Reading a binder against a mixed greasy and polar site

Suppose we have to cover a surface that asks for two opposite things at once. One side is a greasy hollow that wants close-fitting, water-shy side chains. The other is studded with histidines and acids that want polar partners, and between them runs an exposed strand edge whose backbone is open to hydrogen bonding. A binder has to serve all three without spoiling one to please another.

The target is a DUF4157 domain-containing protein from Gammaproteobacteria, and its sequence here may be one domain of it. The binder is a minibinder of 82 residues. Structures and outcomes alike are computed from models of the interface; nothing here has been measured at the bench.

The target sequence: MLEQIENWIDSTNLKYSSQKVSCDKFSNEFDGFYPTEFLKNAYYVVVDQIPKPDFVGLREMGLGDFVDMDAAGITYKNTYYILPHVATNLRVHFHELVHVAQ
The starting binder: DSYYIYTIKTSFKAKDGRTMRLKLSKGEDDSWTARAYDENDEEIPVEEYLKAYGKEFGIEPEEAYRIIQLLFSNMSFDEPDQ

Predicted starting complex, target first:
């Protein structure tokens, strides 16, 4: 199961490759908090629906609650996905970058 | 601003009929905690939850923890309760 989720994450980040925006645009706003090199290698995508894995196996393992939650954002490796209504809030980007750094 | 403060509850039913519950709480600093409960809402060690979950679904407790962490800890919410 863990390998399936990791593969899905990698495929999802690849699927959105042409739509992702480099976080280096925040270099001035986040000066002193995040290194410029980190920001250059972090990305976000504004999406109408937060991408989450939805295999039948997840629900069979009692993980359907994850699939059904109404998240406003999610971080997969170096890329985070956020809804349009939060995407203009600099504080949202700051917080999602904490997930990227982890 | 408490944009990312939230609490969620999830559960599974073991083959022996027990409903085991996990409560995940995430604070403003993106730290999170997990607490587990039995069918009587009495707190049990999270390790006991993970062992029972792993036995029920045929995975090691460590893998169960990694799956839960991967699926829940990276989400962000604009409402406090799920």
């Amino acid at each position: 199961m863990l390998e399936q989720i990791e593969n899905w994450i990698d495929s999802t980040n690849l699927k959105y490759s042409s739509q992702k925006v480099s976080c280096d645009k925040f270099s001035n706003e986040f000066d002193g908090f995040y290194p410029t090199e980190f920001l250059k290698n972090a990305y976000y995508v504004v999406v109408d629906q937060i991408p989450k894995p939805d295999f039948v196996g997840l629900r069979e393992m009692g993980l359907g609650d994850f699939v059904d939650m109404d998240a406003a954002g999610i971080t997969y490796k170096n890329t985070y996905y956020i809804l349009p209504h939060v995407a203009t809030n600099l504080r949202v980007h700051f917080h999602e970058l904490v997930h990227v750094a982890q | 601003d408490s944009y990312y403060i939230y609490t969620i509850k999830t559960s599974f039913k073991a083959k022996d009929g027990r409903t085991m519950r996990l409560k995940l709480s995430k604070g403003e600093d993106d730290s999170w905690t997990a607490r587990a409960y039995d069918e009587n809402d009495e707190e049990i060690p999270v390790e006991e939850y993970l062992k029972a979950y792993g036995k029920e679904f045929g995975i090691e407790p460590e893998e169960a923890y990694r799956i839960i962490q991967l699926l829940f800890s990276n989400m962000s919410f604009d409402e406090p309760d799920q």

On the target, Ile5, Leu63 and Phe66 line the hollow, with Met61 and Met69 nearby. Residues Ala72 to Tyr76 form the strand. His85, His95, Glu96 and His99 make up the polar side, and the last three fit the HExxH motif typical of zinc metalloproteases. The binder lays its second helix, around Ile67 to Ala or Asn at 74, over the hollow, runs the following loop along the strand, and brings Tyr3 and Tyr4 towards the polar side. We change one residue at a time, always on the best design so far.

We begin in the binder's second helix with Leu71→Glu. Leu71 sits in the hollow, against the target's Ile5, Leu63 and Phe66. With Leu71→Glu, the association of this binder with the target is predicted to deteriorate badly, so the starting design remains the best so far. The model gives no reliable placement for the new side chain. A likely reason is that a negative charge is poorly suited to greasy surroundings.

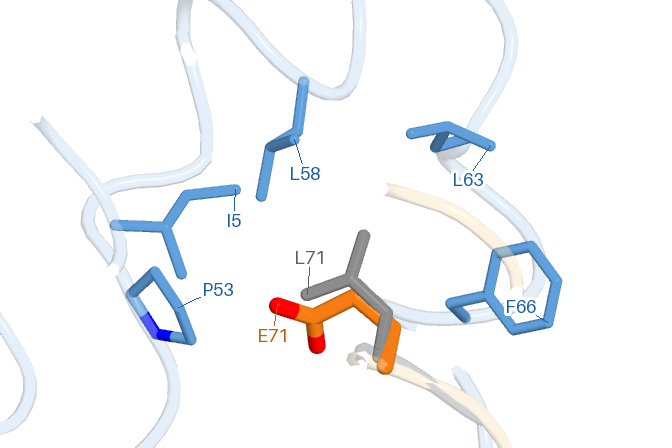
Leu71→Glu in close-up, with the old side chain in gray, the new one in orange and the target's Ile5, Pro53, Leu58, Leu63 and Phe66 in blue. Here and below, any dashes link polar atoms that lie close in one sampled model; the text follows the consensus of the predictions, so the two can differ.

Next comes the loop after that helix, with Ser76→Leu. Ser76 pairs backbone to backbone with the target's Ala72 and Gly73, packs on Gly73 and hydrogen-bonds to Glu96. For the Ser76→Leu variant, we'd expect binding to be weaker than that of the best design so far, which is kept. The backbone pairing survives, and leucine touches Ala72, Gly73, Val92 and Glu96, but the hydrogen bond to Glu96 is gone. Greasy contact probably doesn't repay that polar loss.

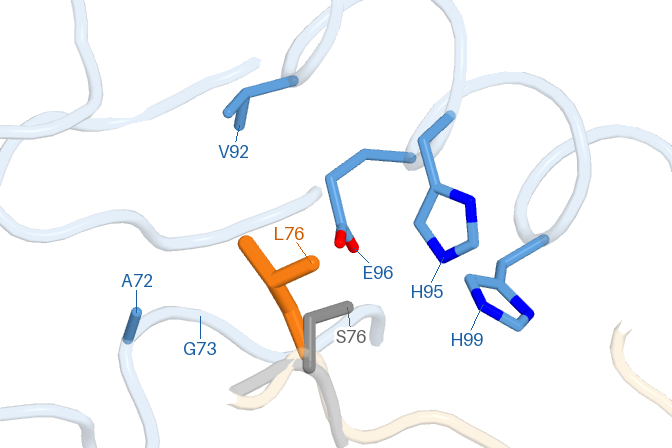
Ser76→Leu in close-up, beside the target's Ala72, Gly73, Val92, His95, Glu96 and His99.

Back in the hollow, we try Leu71→Phe. The leucine being replaced is the same one, resting on the target's Ile5, Leu63 and Phe66. Variant Leu71→Phe is annotated as affinity-lowering, again a prediction, and the best design so far doesn't change. The modelled position of the phenylalanine can't be trusted, so its contacts are unknown. It is greasy enough, so its larger size may be the trouble.

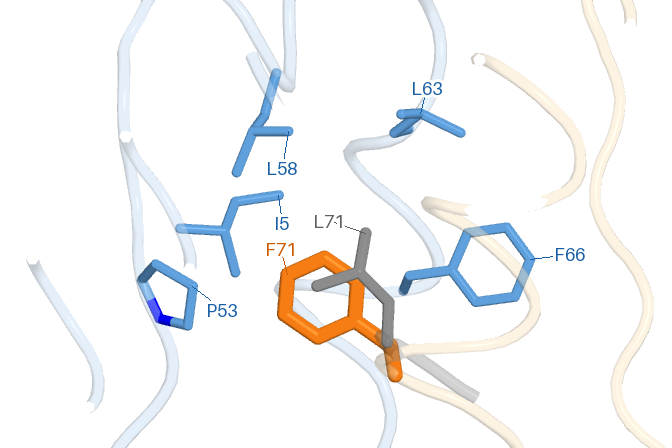
Leu71→Phe in close-up, with the target's Ile5, Pro53, Leu58, Leu63 and Phe66.

Near the end of the same helix we make the mutation Asn74→Ala. Asn74 shares a backbone-to-backbone hydrogen bond with the target's Thr75 and packs on that residue. With Asn74→Ala, the association of this binder with the target is predicted to improve, and alanine is carried forward. The backbone bond stays, and the side chain now rests on Ile74. Asp30 of the binder loses a hydrogen bond to His99. Perhaps a small, nonpolar side chain simply suits Ile74 better than a polar amide does.

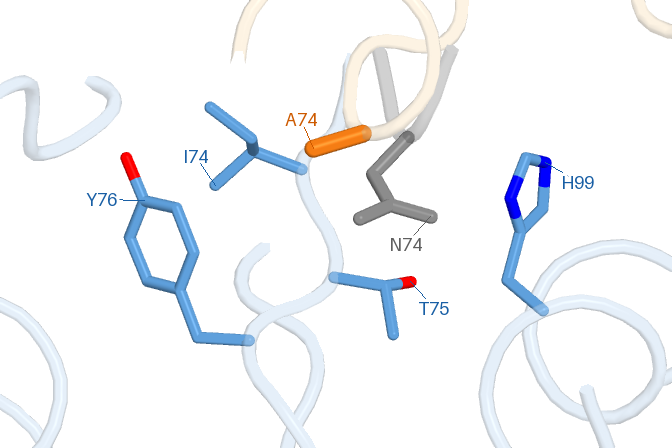
Asn74→Ala in close-up, with the target's Ile74, Thr75, Tyr76 and His99.

We move to the binder's first strand for Thr10→Val. Thr10 packs on the target's Asp65 and hydrogen-bonds to it. For the Thr10→Val variant, we'd expect binding to be weaker than that of the best design so far, which stands. Valine is about the same size but has no hydroxyl, and it turns up against Gly62 and Leu63 instead. The backbone of Lys9 picks up a bond to Asp65, yet losing threonine's own bond probably costs more.

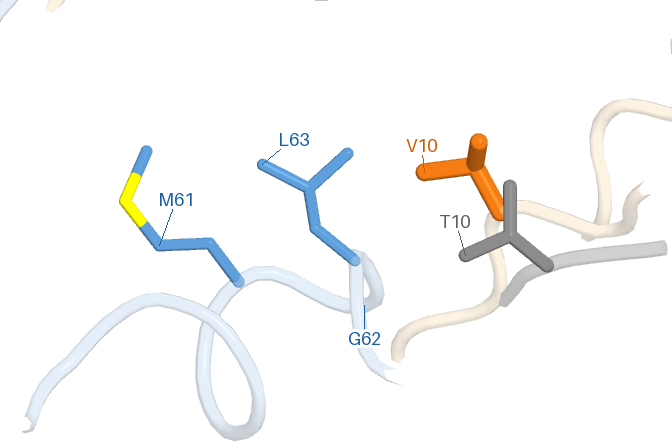
Thr10→Val in close-up, the old binder laid onto the new pose, with the target's Met61, Gly62 and Leu63.

With alanine now at position 74, we can ask about size there: Ala74→Leu. Ala74 packs on the target's Ile74 and keeps the backbone bond to Thr75. Variant Ala74→Leu is annotated as affinity-lowering by prediction, and alanine stays. Leucine keeps both of those contacts and adds Tyr76, while the binder's Leu70 lets go of Ile5. The bulkier side chain may be crowding the helix away from the hollow.

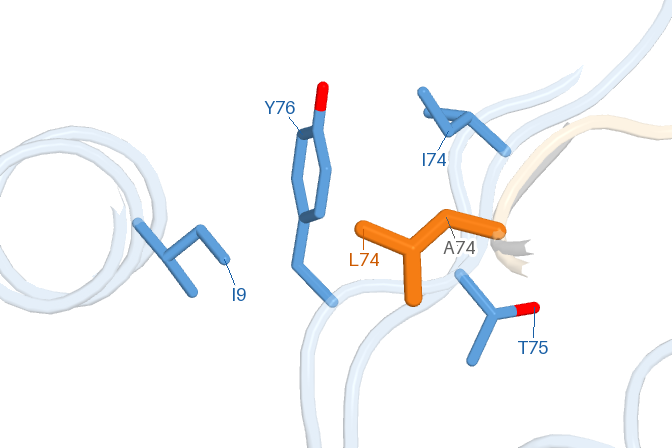
Ala74→Leu in close-up, with the target's Ile9, Ile74, Thr75 and Tyr76.

At position 71 we now go smaller, with Leu71→Val. In the current design Leu71 packs on the target's Ile5 and Phe66. With Leu71→Val, the association of this binder with the target is predicted to deteriorate badly, and leucine is kept. Once more the model offers no dependable position for the new residue. Valine is just as nonpolar, so the likelier fault is that it is too short to fill the space.

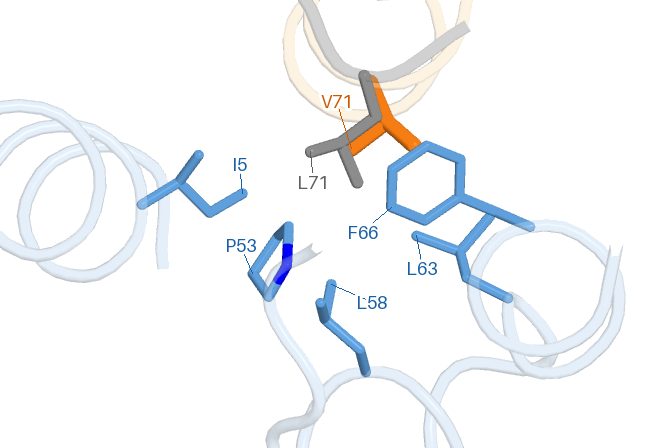
Leu71→Val in close-up, with the target's Ile5, Pro53, Leu58, Leu63 and Phe66.

Just past the helix we have Met75→Leu. Met75 packs on the target's Phe66, Met69, Ala71 and Ile74. For the Met75→Leu variant, we'd expect binding to be stronger than that of the best design so far, so leucine is carried forward. It still touches Phe66, Ala71 and Ile74 but no longer Met69. The greasy character is preserved, but a shorter contact list doesn't explain a gain.

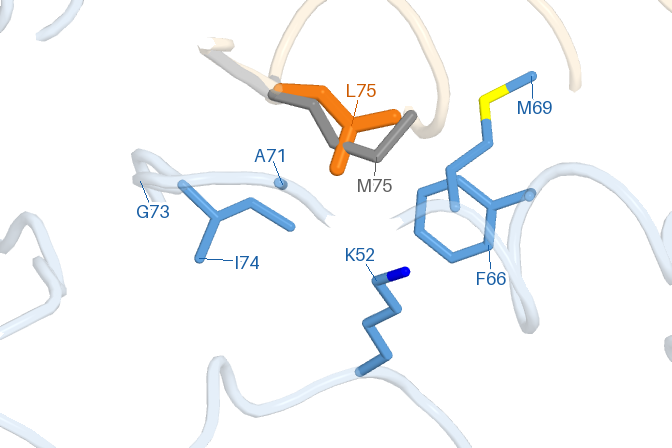
Met75→Leu in close-up, with the target's Lys52, Phe66, Met69, Ala71, Gly73 and Ile74.

On the first strand we try Lys9→Asn. Lys9 lies near the target's Asp65 and Met69 but makes only marginal contact with either. Variant Lys9→Asn is annotated as affinity-enhancing, as a prediction, and asparagine joins the best design so far. It sits just as lightly near the same two residues. The contacts don't tell us why this helps.

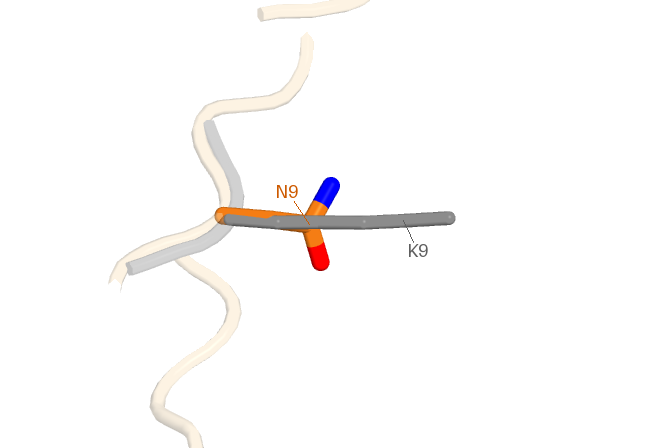
Lys9→Asn in close-up, where no target residue lies close enough to be drawn.

We return to Thr10→Val, this time with Ala74, Leu75 and Asn9 in place. Thr10 still packs on and hydrogen-bonds to the target's Asp65. With Thr10→Val, the association of this binder with the target is predicted to deteriorate badly, so threonine stays. Valine again faces Gly62 and Leu63, and Tyr3 of the binder loses its contacts with Val92 and Glu96. The missing hydroxyl remains the simplest explanation.

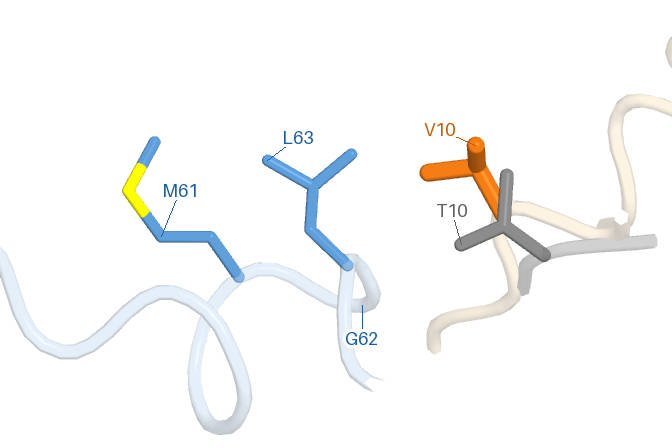
Thr10→Val in the newer design, the old binder laid onto the new pose, with the target's Met61, Gly62 and Leu63.

Position 74 also gets a second look, with Ala74→Asn restoring the original residue. Ala74 packs on the target's Ile74 and holds the backbone bond to Thr75. For the Ala74→Asn variant, we'd expect binding to be much weaker than that of the best design so far, which keeps alanine. Asparagine retains the backbone bond and packs on Thr75, not Ile74. A polar side chain seems a poor match for this nonpolar spot.

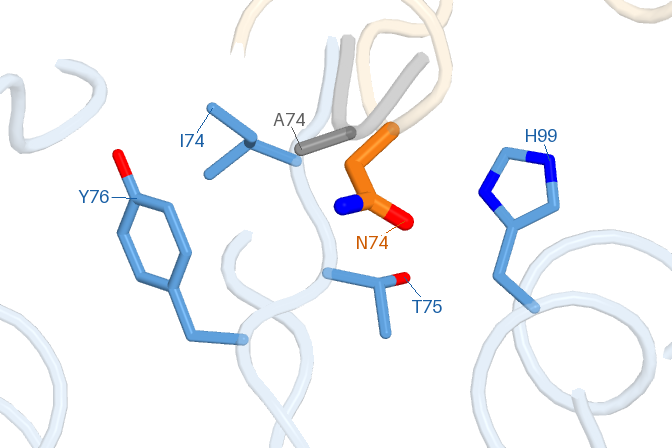
Ala74→Asn in close-up, with the target's Ile74, Thr75, Tyr76 and His99.

Back on the first strand, we make the mutation Ser11→Ile. Ser11 reaches the target through its backbone, which hydrogen-bonds to Asp65. Variant Ser11→Ile is annotated as affinity-lowering by prediction, and serine remains. The backbone bond is still there with isoleucine, and the larger side chain finds no target partner of its own. The contacts leave the loss unexplained.

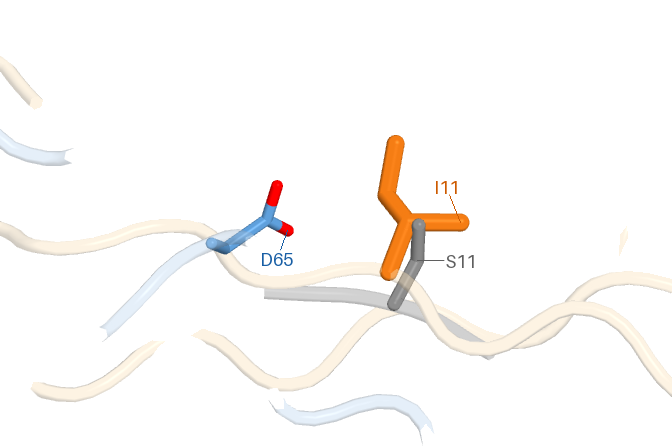
Ser11→Ile in close-up, with the target's Asp65.

Near the binder's start we have Tyr3→Lys. Tyr3 packs on the target's Ala72, Val92 and Glu96 and hydrogen-bonds to Glu96. With Tyr3→Lys, the association of this binder with the target is predicted to deteriorate, so tyrosine is kept. Lysine could in principle pair with the acid, but the model shows it making no lasting contact with the target. Losing the broad aromatic surface is the probable cost.

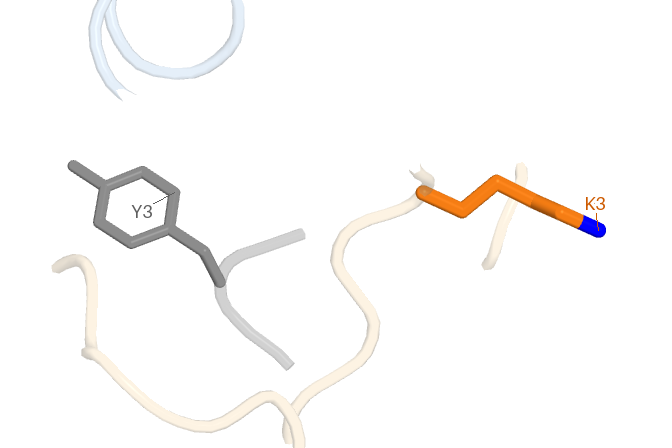
Tyr3→Lys in close-up, the old binder laid onto the new pose, with no target residue close enough to be drawn.

Its neighbor is next, with Tyr4→Phe. Tyr4 packs on the target's Arg91 and His95. For the Tyr4→Phe variant, we'd expect binding to be weaker than that of the best design so far, which holds its place. Phenylalanine packs on the same two residues, though Tyr3 loses its packing on Glu96. Only a hydroxyl has gone, which may matter beside such polar neighbors, but the direct contacts don't show how.

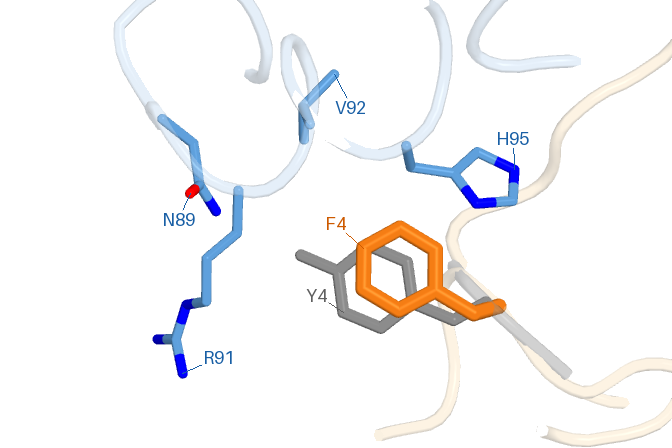
Tyr4→Phe in close-up, with the target's Asn89, Arg91, Val92 and His95.

On the first strand again, we try Ile8→Leu. Ile8 packs on the target's Met69. Variant Ile8→Leu is annotated as affinity-lowering, once more a prediction, and isoleucine stays. Leucine also packs on Met69, while Gln82 of the binder loses its contact there. The two side chains are equal in size and greasiness, so the contacts give no clear reason.

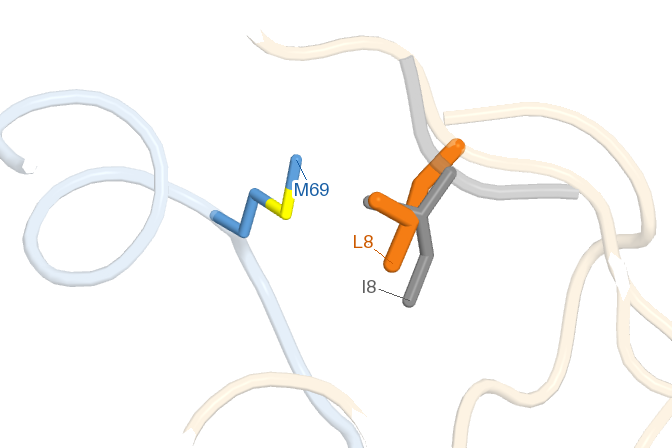
Ile8→Leu in close-up, with the target's Met69.

In the binder's first helix we make Tyr53→Phe. The side chain of Tyr53 hydrogen-bonds to the backbone of the target's Met61. With Tyr53→Phe, the association of this binder with the target is predicted to deteriorate badly, and tyrosine is retained. Phenylalanine packs on Met61 but can't make that bond. Since the ring is unchanged, the lost hydroxyl is the natural suspect, although Tyr3 and Tyr4 also lose contacts.

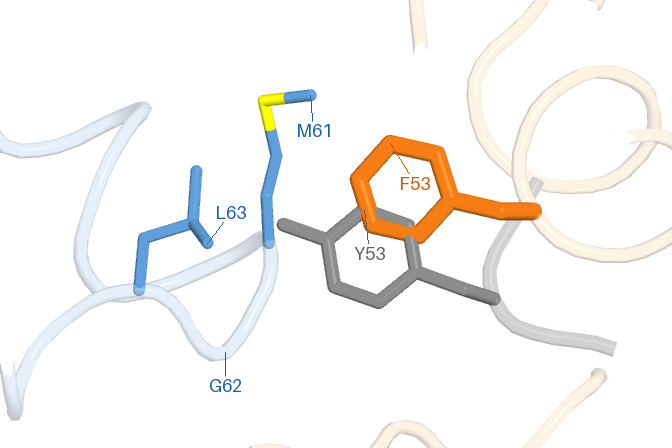
Tyr53→Phe in close-up, with the target's Met61, Gly62 and Leu63.

Returning to the second helix, we test Ile67→Phe. Ile67 packs on the target's Met1, Leu2 and Ile5. For the Ile67→Phe variant, we'd expect binding to be much weaker than that of the best design so far, which keeps isoleucine. Phenylalanine holds all three contacts and adds Leu63, yet Tyr3 loses its hold on Val92 and Glu96. The ring may be too large to fit without disturbing the binder elsewhere.

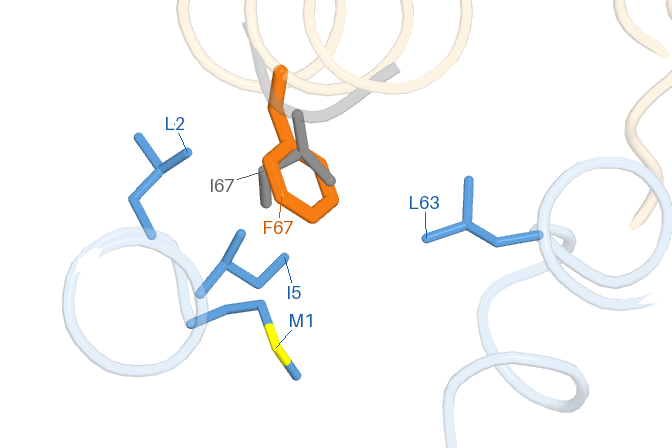
Ile67→Phe in close-up, with the target's Met1, Leu2, Ile5 and Leu63.

In the loop along the strand we try Asp78→Tyr. Asp78 packs on the target's Ala72 and hydrogen-bonds to His85. Variant Asp78→Tyr is annotated as strongly affinity-lowering by prediction, so aspartate stays. Tyrosine packs on Val92 and His95 and bonds to Glu96, just as Tyr3 gives up its own bond to that acid. The new contacts probably don't make up for losing an acid beside His85.

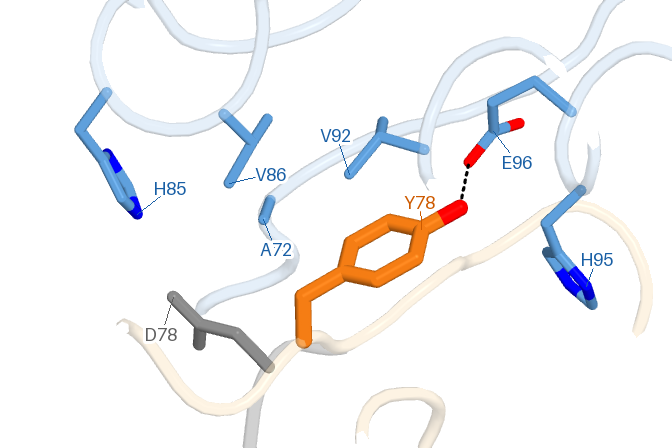
Asp78→Tyr in close-up, with the target's Ala72, His85, Val86, Val92, His95 and Glu96.

Then, in the second helix, comes Phe72→His. Phe72 packs on the target's Phe66 and Met69. With Phe72→His, the association of this binder with the target is predicted to deteriorate badly, and phenylalanine is kept. Histidine still touches Phe66 but not Met69, and Tyr3 loses its contacts with Val92 and Glu96. A smaller, more polar ring is likely a weaker partner for those greasy residues.

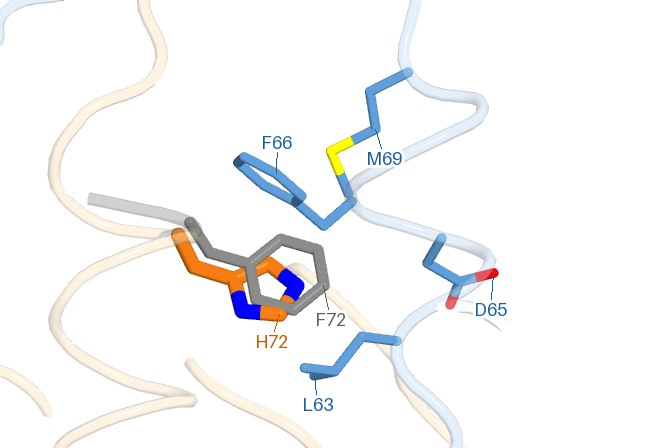
Phe72→His in close-up, with the target's Leu63, Asp65, Phe66 and Met69.

That was the last variant. The overall best design carries Asn74→Ala, Met75→Leu and Lys9→Asn, and its predicted binding is far stronger than the starting design's.

The final binder: DSYYIYTINTSFKAKDGRTMRLKLSKGEDDSWTARAYDENDEEIPVEEYLKAYGKEFGIEPEEAYRIIQLLFSALSFDEPDQ

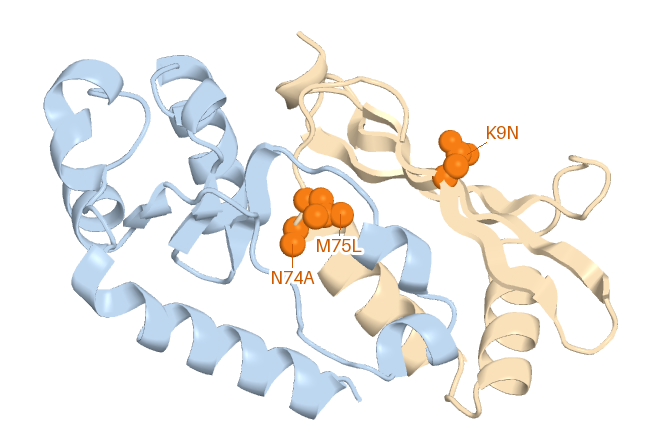
The whole final complex, with the target in pale blue, the binder in pale orange and the side chains that differ from the start shown as orange spheres.

So what does this target want from a binder? In the hollow, the predictions favor nonpolar side chains of the right size: Leu71 over a charged, a larger or a smaller residue, Ile67 over phenylalanine, and Phe72 over histidine. At 74, next to the target's Ile74, they favor small and nonpolar, with both asparagine and leucine falling short of alanine. At 75, leucine is preferred to methionine.

Around the hollow, specific polar groups appear to matter. The predictions favor Thr10 facing Asp65, Tyr53 reaching the backbone of Met61, Ser76 by Glu96 and Asp78 by His85. They also favor tyrosine at 3 and 4, though at 4 the reason is less clear. Ile8, Ser11 and Asn9 are preferred too, without an explanation in the contacts.

What to avoid, on these predictions, is charge in the hollow, extra bulk where the helix lies close, and trading a hydrogen bond for more greasy surface. A longer list of contacts is no guarantee either: Ile67→Phe and Ala74→Leu each gain a neighbor on the target and are still predicted to bind less well.